Client: My target is a LacI family transcriptional regulator from Spirochaetia: MTATGGYQATKTLISRGKIPTAIFCSNDTVAMGVLKALDEAGIHVPNDLSLIGFDNIEATAFTKPALTTIDIPKRDLGRLAVKTLLDRIESKRTFPISVRLPFTLIRRESCKEVADE

The starting design is an antibody Fv: VH: EVQLQESGPSLVKPSQTLSLTCSVTGDSVTNDAWSWIRKFPGNKLEYMGYIFRFGSPYYHPSLKSRISITRDTSKNQYYLQLNSVTTEDTATYYCASGAGDVWGAGTTVTVSS VL: DIVLTQSPATLSVTPGDSVSLSCRASQSVGSELHWYQQKSHESPRLLIKYATQLMSGIPSRFSGSGSGTDFTLSINSVETEDFGMYFCQQAYDPPPTFGGGTKLEIK

The two are predicted to dock like this:
Amino acid sequence: MTATGGYQATKTLISRGKIPTAIFCSNDTVAMGVLKALDEAGIHVPNDLSLIGFDNIEATAFTKPALTTIDIPKRDLGRLAVKTLLDRIESKRTFPISVRLPFTLIRRESCKEVADE
Amino acid sequence: EVQLQESGPSLVKPSQTLSLTCSVTGDSVTNDAWSWIRKFPGNKLEYMGYIFRFGSPYYHPSLKSRISITRDTSKNQYYLQLNSVTTEDTATYYCASGAGDVWGAGTTVTVSS
Amino acid sequence: DIVLTQSPATLSVTPGDSVSLSCRASQSVGSELHWYQQKSHESPRLLIKYATQLMSGIPSRFSGSGSGTDFTLSINSVETEDFGMYFCQQAYDPPPTFGGGTKLEIK
């Protein structure tokens, strides 16, 4: 997933006239592309829509607005990814597996509260 | 069933402001994006802009300096305002849903002295 | 802006003929290409969205194909009610733009 991919996907949503009030990106790099496309169109984050990234990369504290994101245990994820790849290669596994890891919401400036009522 | 109906003047003088209303029935104006599209003599269609569900507009860059699209949720209407018109703004003006699956009947506006 | 070039500008046919209308984009629009029909004194009517998806209530003699830059609207066995203008429209990159249209007329 790339920033350019997020940028273009957002431009397409703008062209369709179907921008949601919240976007959850697969990762922070994609979210930066989304921010660029929204800014060019005059769509304001968080006032017009909320934007959430994933990974909590360092740059998310310095974007405008600073990006709300999800922090994951990167060390544990890396270990499991390597183990899962090696398991698939060595065992010739043909079915997918799922692993669940804890995450932490890192609240910054790119989301606003939904009004109850 | 969603229905759209344009209303406004059929004749506007150059340099004046063109103002059109689109009345929406069968859905709330806040539940979709709503657009203004015009068709020039010679069958050229132009997407002028739209208003998103959250109330902010997007405008065609060539019109940005003189166009305004707004809405009134209590009346379930949205509006086009085009300032400083010239004879080149003579066209049939349509309102349409964001998906383009519902269109008004269109209103022809002539810009002439 | 993405320019859409429709050809031919006019297509004269007899009812019962099968026809294809071309739309070419100045850059790839993926599958973000829609087809509209507009008959005299009517508003445009969405026929096909996302290059291939026939809208509810549109006769099955209409179909769309293509992706990227080259798109085709096909009408199998044209009926008298099909005469009018056909426009393609892209929604890949803002602002959305329309092609110049193809007039389908009776021979």
């Amino acid at each position: 997933m790339t920033a350019t991919g997020g940028y273009q996907a957002t431009k397409t949503l703008i062209s369709r006239g179907k921008i949601p009030t919240a976007i959850f990106c697969s990762n922070d790099t994609v979210a930066m592309g989304v921010l660029k496309a929204l800014d060019e169109a005059g769509i304001h984050v968080p006032n017009d829509l909320s934007l959430i990234g994933f990974d909590n990369i360092e740059a998310t504290a310095f974007t405008k607005p600073a990006l709300t994101t999800i922090d994951i245990p990167k060390r544990d994820l890396g270990r499991l990814a390597v183990k899962t790849l090696l398991d698939r290669i060595e065992s010739k596994r043909t079915f997918p597996i799922s692993v669940r890891l804890p995450f932490t919401l890192i609240r910054r400036e790119s989301c606003k509260e939904v009004a109850d009522e | 069933e969603v229905q759209l109906q344009e209303s406004g003047p059929s004749l506007v003088k150059p340099s004046q402001t063109l103002s059109l209303t689109c009345s929406v029935t069968g859905d709330s104006v806040t539940n979709d994006a709503w657009s203004w599209i015009r068709k020039f003599p010679g069958n050229k269609l132009e997407y002028m802009g739209y208003i998103f569900r959250f109330g902010s507009p997007y405008y065609h860059p060539s019109l940005k300096s003189r166009i305004s699209i707004t809405r009134d949720t209590s009346k379930n209407q949205y509006y086009l305002q085009l300032n400083s018109v010239t004879t080149e703004d003579t066209a049939t003006y349509y309102c349409a849903s964001g998906a383009g699956d519902v269109w008004g009947a269109g209103t022809t506006v002539t810009v002439s002295s | 802006d993405i320019v859409l070039t429709q050809s031919p500008a006019t297509l004269s046919v007899t009812p019962g003929d099968s026809v294809s209308l071309s739309c070419r984009a100045s850059q790839s629009v993926g599958s973000e290409l829609h087809w509209y029909q507009q008959k005299s004194h009517e508003s445009p009517r969405l026929l096909i969205k996302y290059a291939t998806q026939l809208m509810s209530g549109i006769p099955s003699r209409f179909s769309g194909s293509g992706s990227g830059t080259d798109f085709t609207l096909s009408i199998n066995s044209v009926e008298t009610e099909d005469f009018g203008m056909y426009f393609c429209q892209q929604a890949y990159d803002p602002p959305p733009t329309f092609g110049g249209g193809t007039k389908l007329e009776i021979k």

How does it sit?

Consultant: Every structure and outcome we discuss is computed rather than measured. HC and LC mark the binder's heavy and light chains, and numbering is sequential along each chain.

The light chain lies along a target helix. LC residues 91 to 94 meet target Q8, K11, T12 and I14 to R16, while LC E32 forms a salt bridge with target R16. HC F52 and F54 cover target I19 and I43, and HC S56 hydrogen-bonds to target D48. This design is our first incumbent, the one to beat.

Client: Take D to Q at LC position 93. The aspartate pairs with target K11, and its backbone bonds to target S15. Better, worse or tie?

Consultant: A predicted tie, so the incumbent stays. Glutamine keeps the backbone bond and both touches and hydrogen-bonds to target K11. A neutral partner apparently serves as well as a charged one.

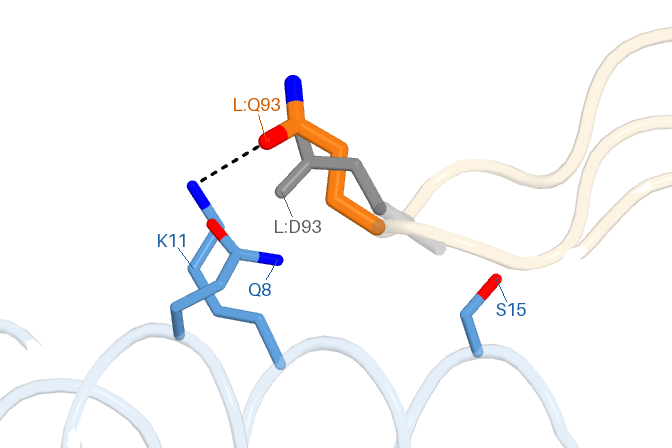
D to Q at LC position 93, with the old side chain gray, the new one orange, and target Q8, K11 and S15 blue. Throughout, dashed lines are the polar contacts of just the one model drawn; the text goes by what most predictions agree on, which may be fewer bonds.

Client: LC Y92 rests against target Q8, with backbone bonds to target Q8 and T12. Is Y to E there a gain, loss or wash?

Consultant: A predicted loss. Glutamate keeps those bonds and adds one to target T12, but the packing against Q8 goes, as does LC D93's bond to target S15. The extra hydrogen bond probably cannot repay those losses.

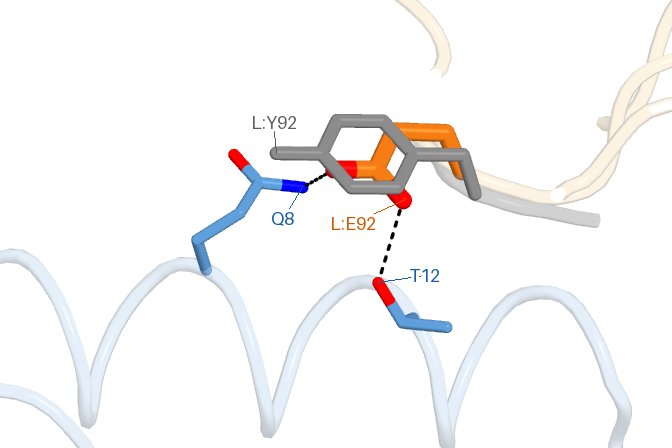
Y to E at LC position 92, beside target Q8 and T12.

Client: How does Y to W at LC position 92, replacing that same ring against target Q8, compare with the incumbent?

Consultant: It probably matches it, so tyrosine stays. Tryptophan reproduces the packing and backbone bonds, suggesting that either aromatic face will do.

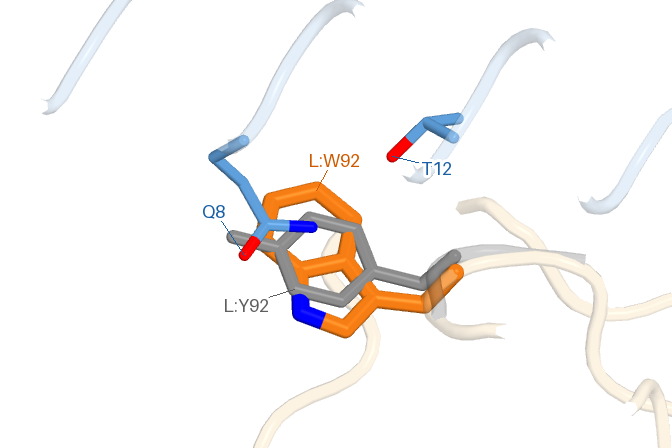
Y to W at LC position 92, beside target Q8 and T12.

Client: Combine Y to W at LC position 92 with F to W at HC position 54, where phenylalanine lies against target I19, I43 and D48. How would you tag that?

Consultant: Far worse, by prediction. Both tryptophans keep the old contacts, HC W54 adds a hydrogen bond to target D48, and HC D32 pairs with target K18, so the contacts don't explain the drop. Since the LC change tied alone, suspicion falls on the bulkier HC ring or the combination.

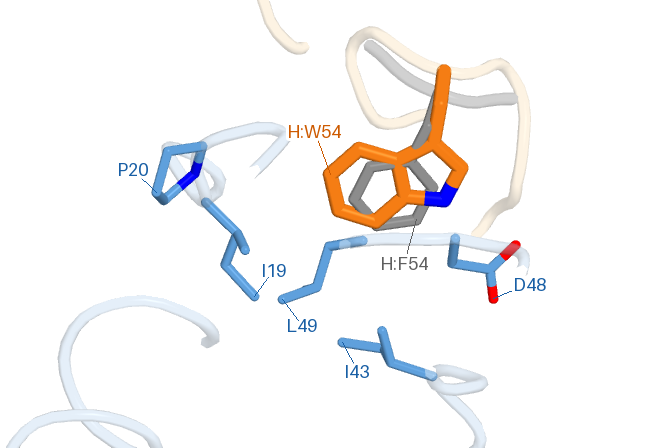
F to W at HC position 54, among target I19, I43 and D48.

Client: Now R to H at HC position 53, with A to P at HC position 99. The arginine has no lasting contact, and the alanine only grazes target K18. Gain, loss or wash?

Consultant: A predicted gain, and both changes enter the incumbent. HC H53 hydrogen-bonds to the backbone of target I19, HC P99 leans on target R16, and HC D32 gains a salt bridge to target K18. HC Y50 loses touch with target G17, and LC Y50 with target R16. Histidine may anchor the target's loop while proline stiffens the binder's, but neither can be credited separately.

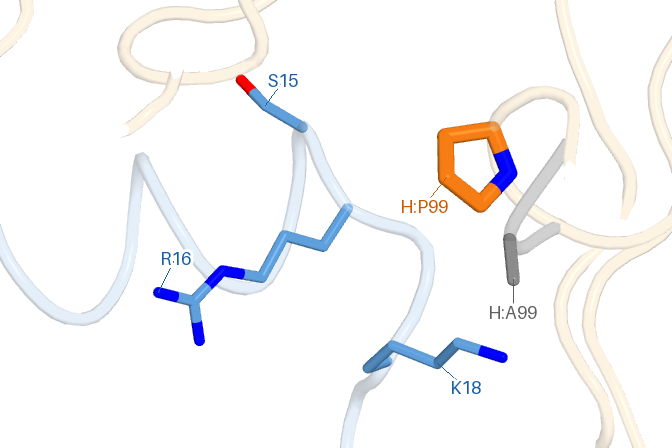
A to P at HC position 99 near target S15, R16 and K18, with the old binder laid onto the new pose.

Client: HC Y58 now sits against target A41. How does Y to D there compare?

Consultant: It probably underperforms the incumbent. Aspartate hardly reaches target I14 and A41, and HC Y50 shifts its hydrogen bond from the backbone of target I14 to that of S15. A short, charged group likely covers this nonpolar patch poorly.

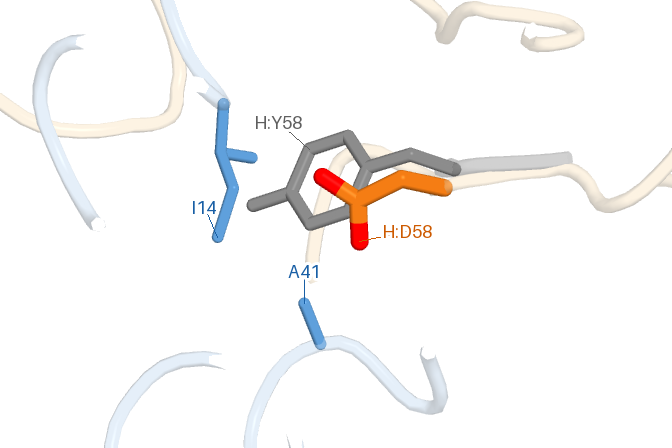
Y to D at HC position 58, near target I14 and A41.

Client: Tag A to V at LC position 91, where alanine currently touches target S15: better, worse or tie?

Consultant: Better in the predictions, making this the incumbent. Valine reaches both target S15 and R16, LC Y50 regains its contact with that arginine, and HC Y50 bonds to the backbone of target S15 instead of I14. The branched side chain plausibly fills space that alanine leaves at the helix end.

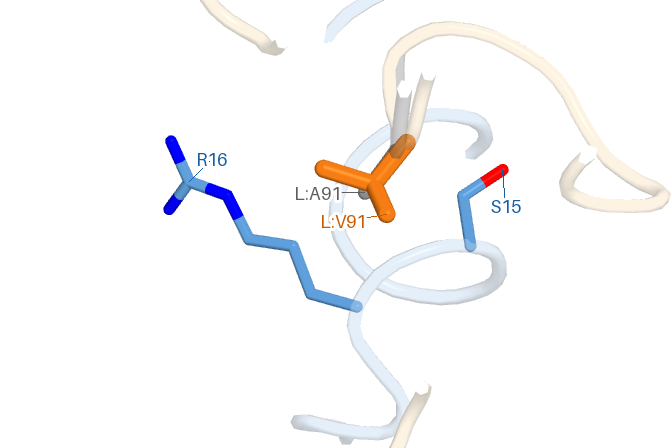
A to V at LC position 91, beside target S15 and R16.

Client: A quick check on P to A at HC position 57, where proline just brushes target A41?

Consultant: A computed wash, so proline stays. Alanine makes equally faint contact, suggesting that this position contributes little directly.

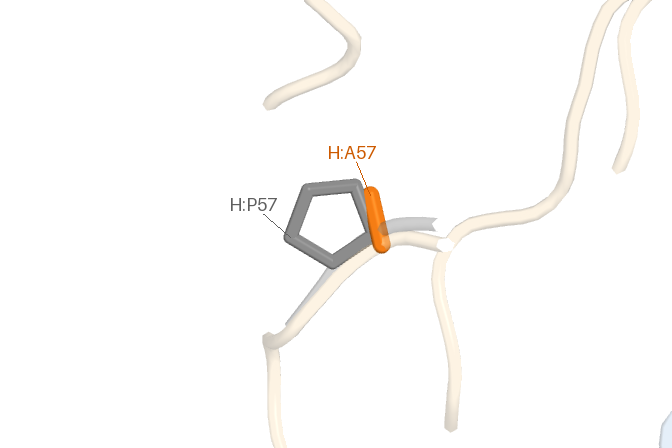
P to A at HC position 57, with no target residue close enough to draw.

Client: Evaluate D to S at LC position 93, replacing the salt-bridge partner of target K11.

Consultant: It probably matches the incumbent and isn't kept. Serine hydrogen-bonds to target K11 and retains the backbone bond to target S15, though LC P94 slips off that residue. Again the charge looks dispensable.

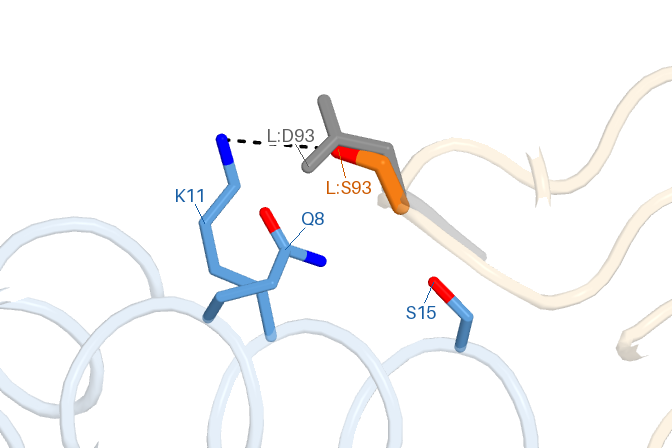
D to S at LC position 93, near target Q8, K11 and S15.

Client: What tag goes on D to N at HC position 32 plus V to I at LC position 29? The aspartate pairs with target K18, while the valine has no consistent contact.

Consultant: A predicted tie, with neither retained. Neither new residue holds on to the target, so the salt bridge disappears, while HC Y50 adds a bond to the backbone of target I14. That bridge may be worth little, or its loss may be offset.

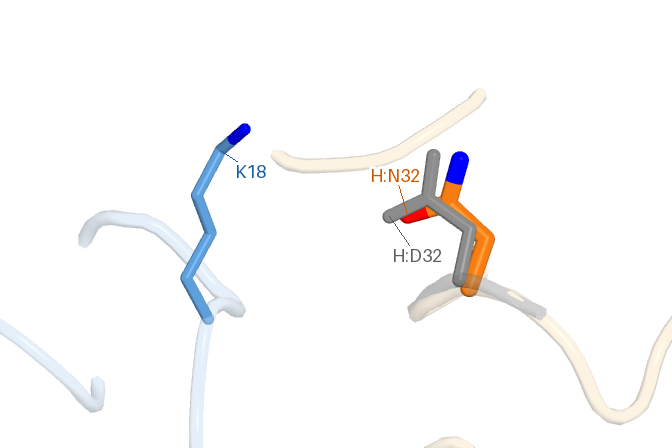
D to N at HC position 32, near target K18.

Client: HC D101 has no regular partner on the target. D to E there: gain, loss or wash?

Consultant: A wash as modelled, so aspartate remains. The longer glutamate forms a salt bridge with target K18, and HC Y50 bonds to the backbone of target I14. Pairing surface charges may barely repay the cost of displacing their water.

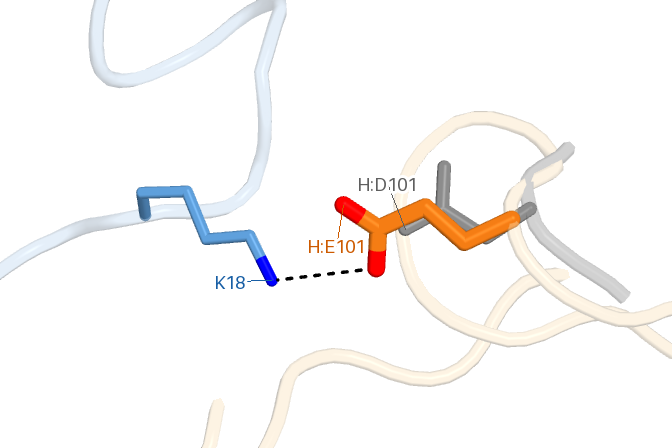
D to E at HC position 101, near target K18.

Client: Evaluate P to V at HC position 57 with D to N at LC position 93. The proline skims target A41, and the aspartate engages target K11 and S15.

Consultant: This variant probably runs level with the incumbent, which stands. Valine also skims target A41. Asparagine bonds to target Q8 instead of K11 and keeps the backbone bond to target S15, which LC P94 stops touching. The helix seems to offer interchangeable polar partners here.

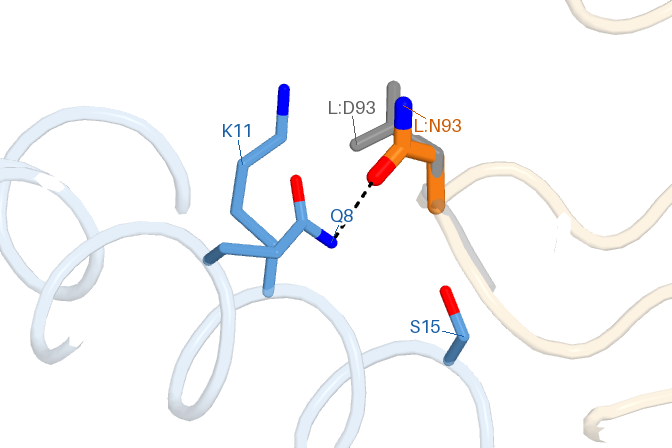
D to N at LC position 93, near target Q8, K11 and S15.

Client: Then D to Y at LC position 93, with P to N at LC position 96. Both old residues contact target S15, and the aspartate also pairs with target K11. Better, worse or tie?

Consultant: The prediction is a tie, so neither carries forward. Tyrosine lies along target K11 and hydrogen-bonds to target Y7, giving up the salt bridge and backbone bond. Asparagine bonds to the backbone of target S15. The gains and losses may cancel.

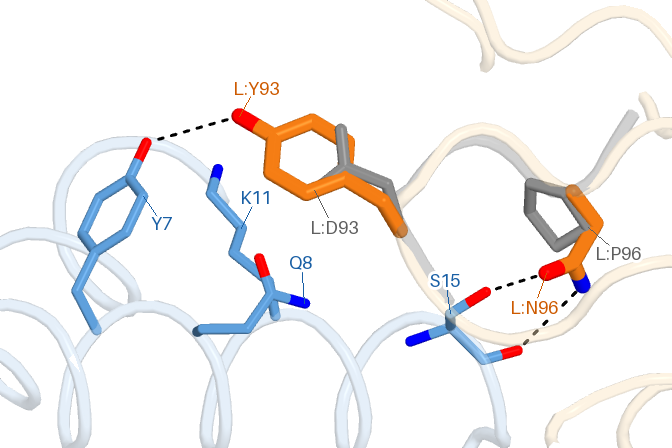
D to Y at LC position 93 and P to N at LC position 96, with target Y7, Q8, K11 and S15.

Client: A sanity check on F to D at HC position 54, whose ring meets target I19, I43 and D48?

Consultant: A large predicted loss. No reliable binding arrangement emerges, so there are no new contacts to read. Presumably aspartate strips the cover from two isoleucines while bringing a negative charge near target D48.

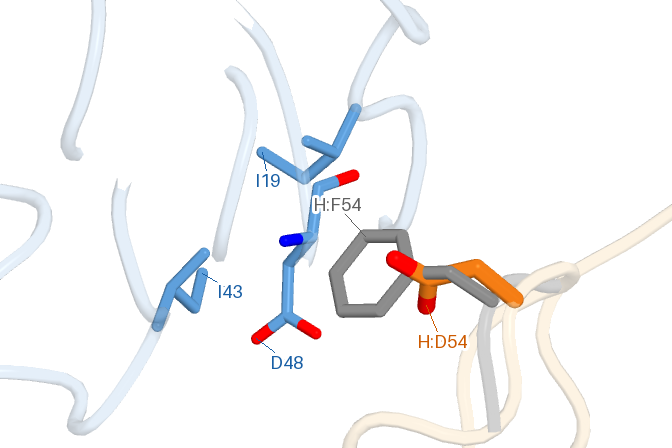
F to D at HC position 54 near target I19, I43 and D48, with the variant laid onto the earlier design's pose.

Client: LC V91 nestles against target S15 and R16. How does V to L there compare?

Consultant: It probably equals the incumbent, so valine stays. Leucine keeps both contacts and adds a bond from its backbone to target S15. Valine may already fill the useful space.

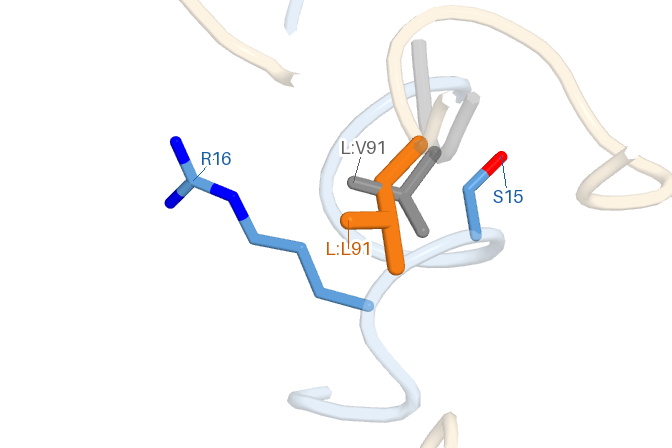
V to L at LC position 91, beside target S15 and R16.

Client: And your tag for Y to F at LC position 50, where tyrosine lies against target R16?

Consultant: A modelled tie, leaving tyrosine in place. Phenylalanine holds the same contact, and HC Y50 picks up a bond to the backbone of target I14. The LC hydroxyl appears unnecessary.

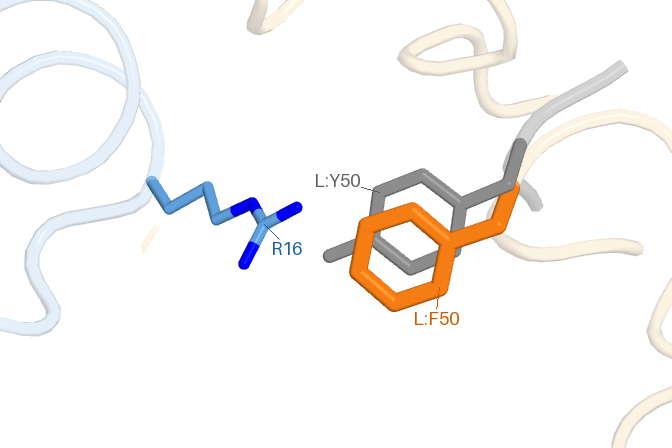
Y to F at LC position 50, beside target R16.

Client: Which design comes out best overall?

Consultant: The one with R to H at HC position 53, A to P at HC position 99 and A to V at LC position 91. It is predicted to be far better than the start, with moderate confidence in its interface: VH: EVQLQESGPSLVKPSQTLSLTCSVTGDSVTNDAWSWIRKFPGNKLEYMGYIFHFGSPYYHPSLKSRISITRDTSKNQYYLQLNSVTTEDTATYYCASGPGDVWGAGTTVTVSS VL: DIVLTQSPATLSVTPGDSVSLSCRASQSVGSELHWYQQKSHESPRLLIKYATQLMSGIPSRFSGSGSGTDFTLSINSVETEDFGMYFCQQVYDPPPTFGGGTKLEIK

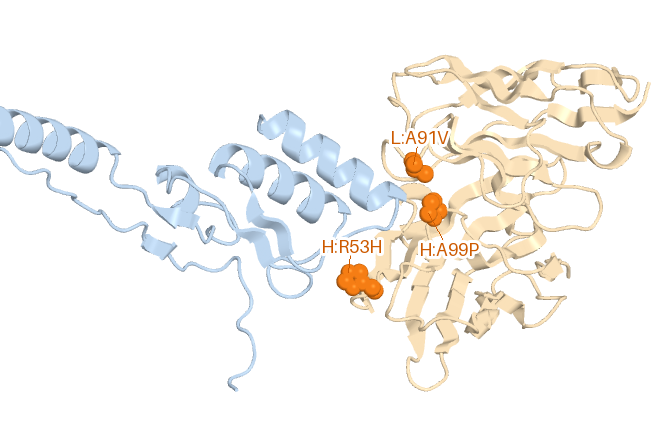
The whole final complex, with the target pale blue, the binder pale orange and side chains that differ from the start as orange spheres.

Client: So what does this target want from a binder?

Consultant: The predictions favor well-fitted nonpolar cover. That means phenylalanine at HC 54, alongside HC F52 over target I19 and I43, and tyrosine at HC 58 against target A41. Along the helix, they favor an aromatic at LC 92 against target Q8, and valine or leucine at LC 91 against target S15 and R16. Histidine at HC 53 and proline at HC 99 are favored as a pair, and either tyrosine or phenylalanine serves at LC 50.

LC 93 accepts varied polar side chains, and salt bridges to target K11 or K18 bring no clear predicted advantage. Avoid acidic replacements for the rings at HC 54, HC 58 and LC 92, and be wary of tryptophan at HC 54, even though it offers an extra hydrogen bond.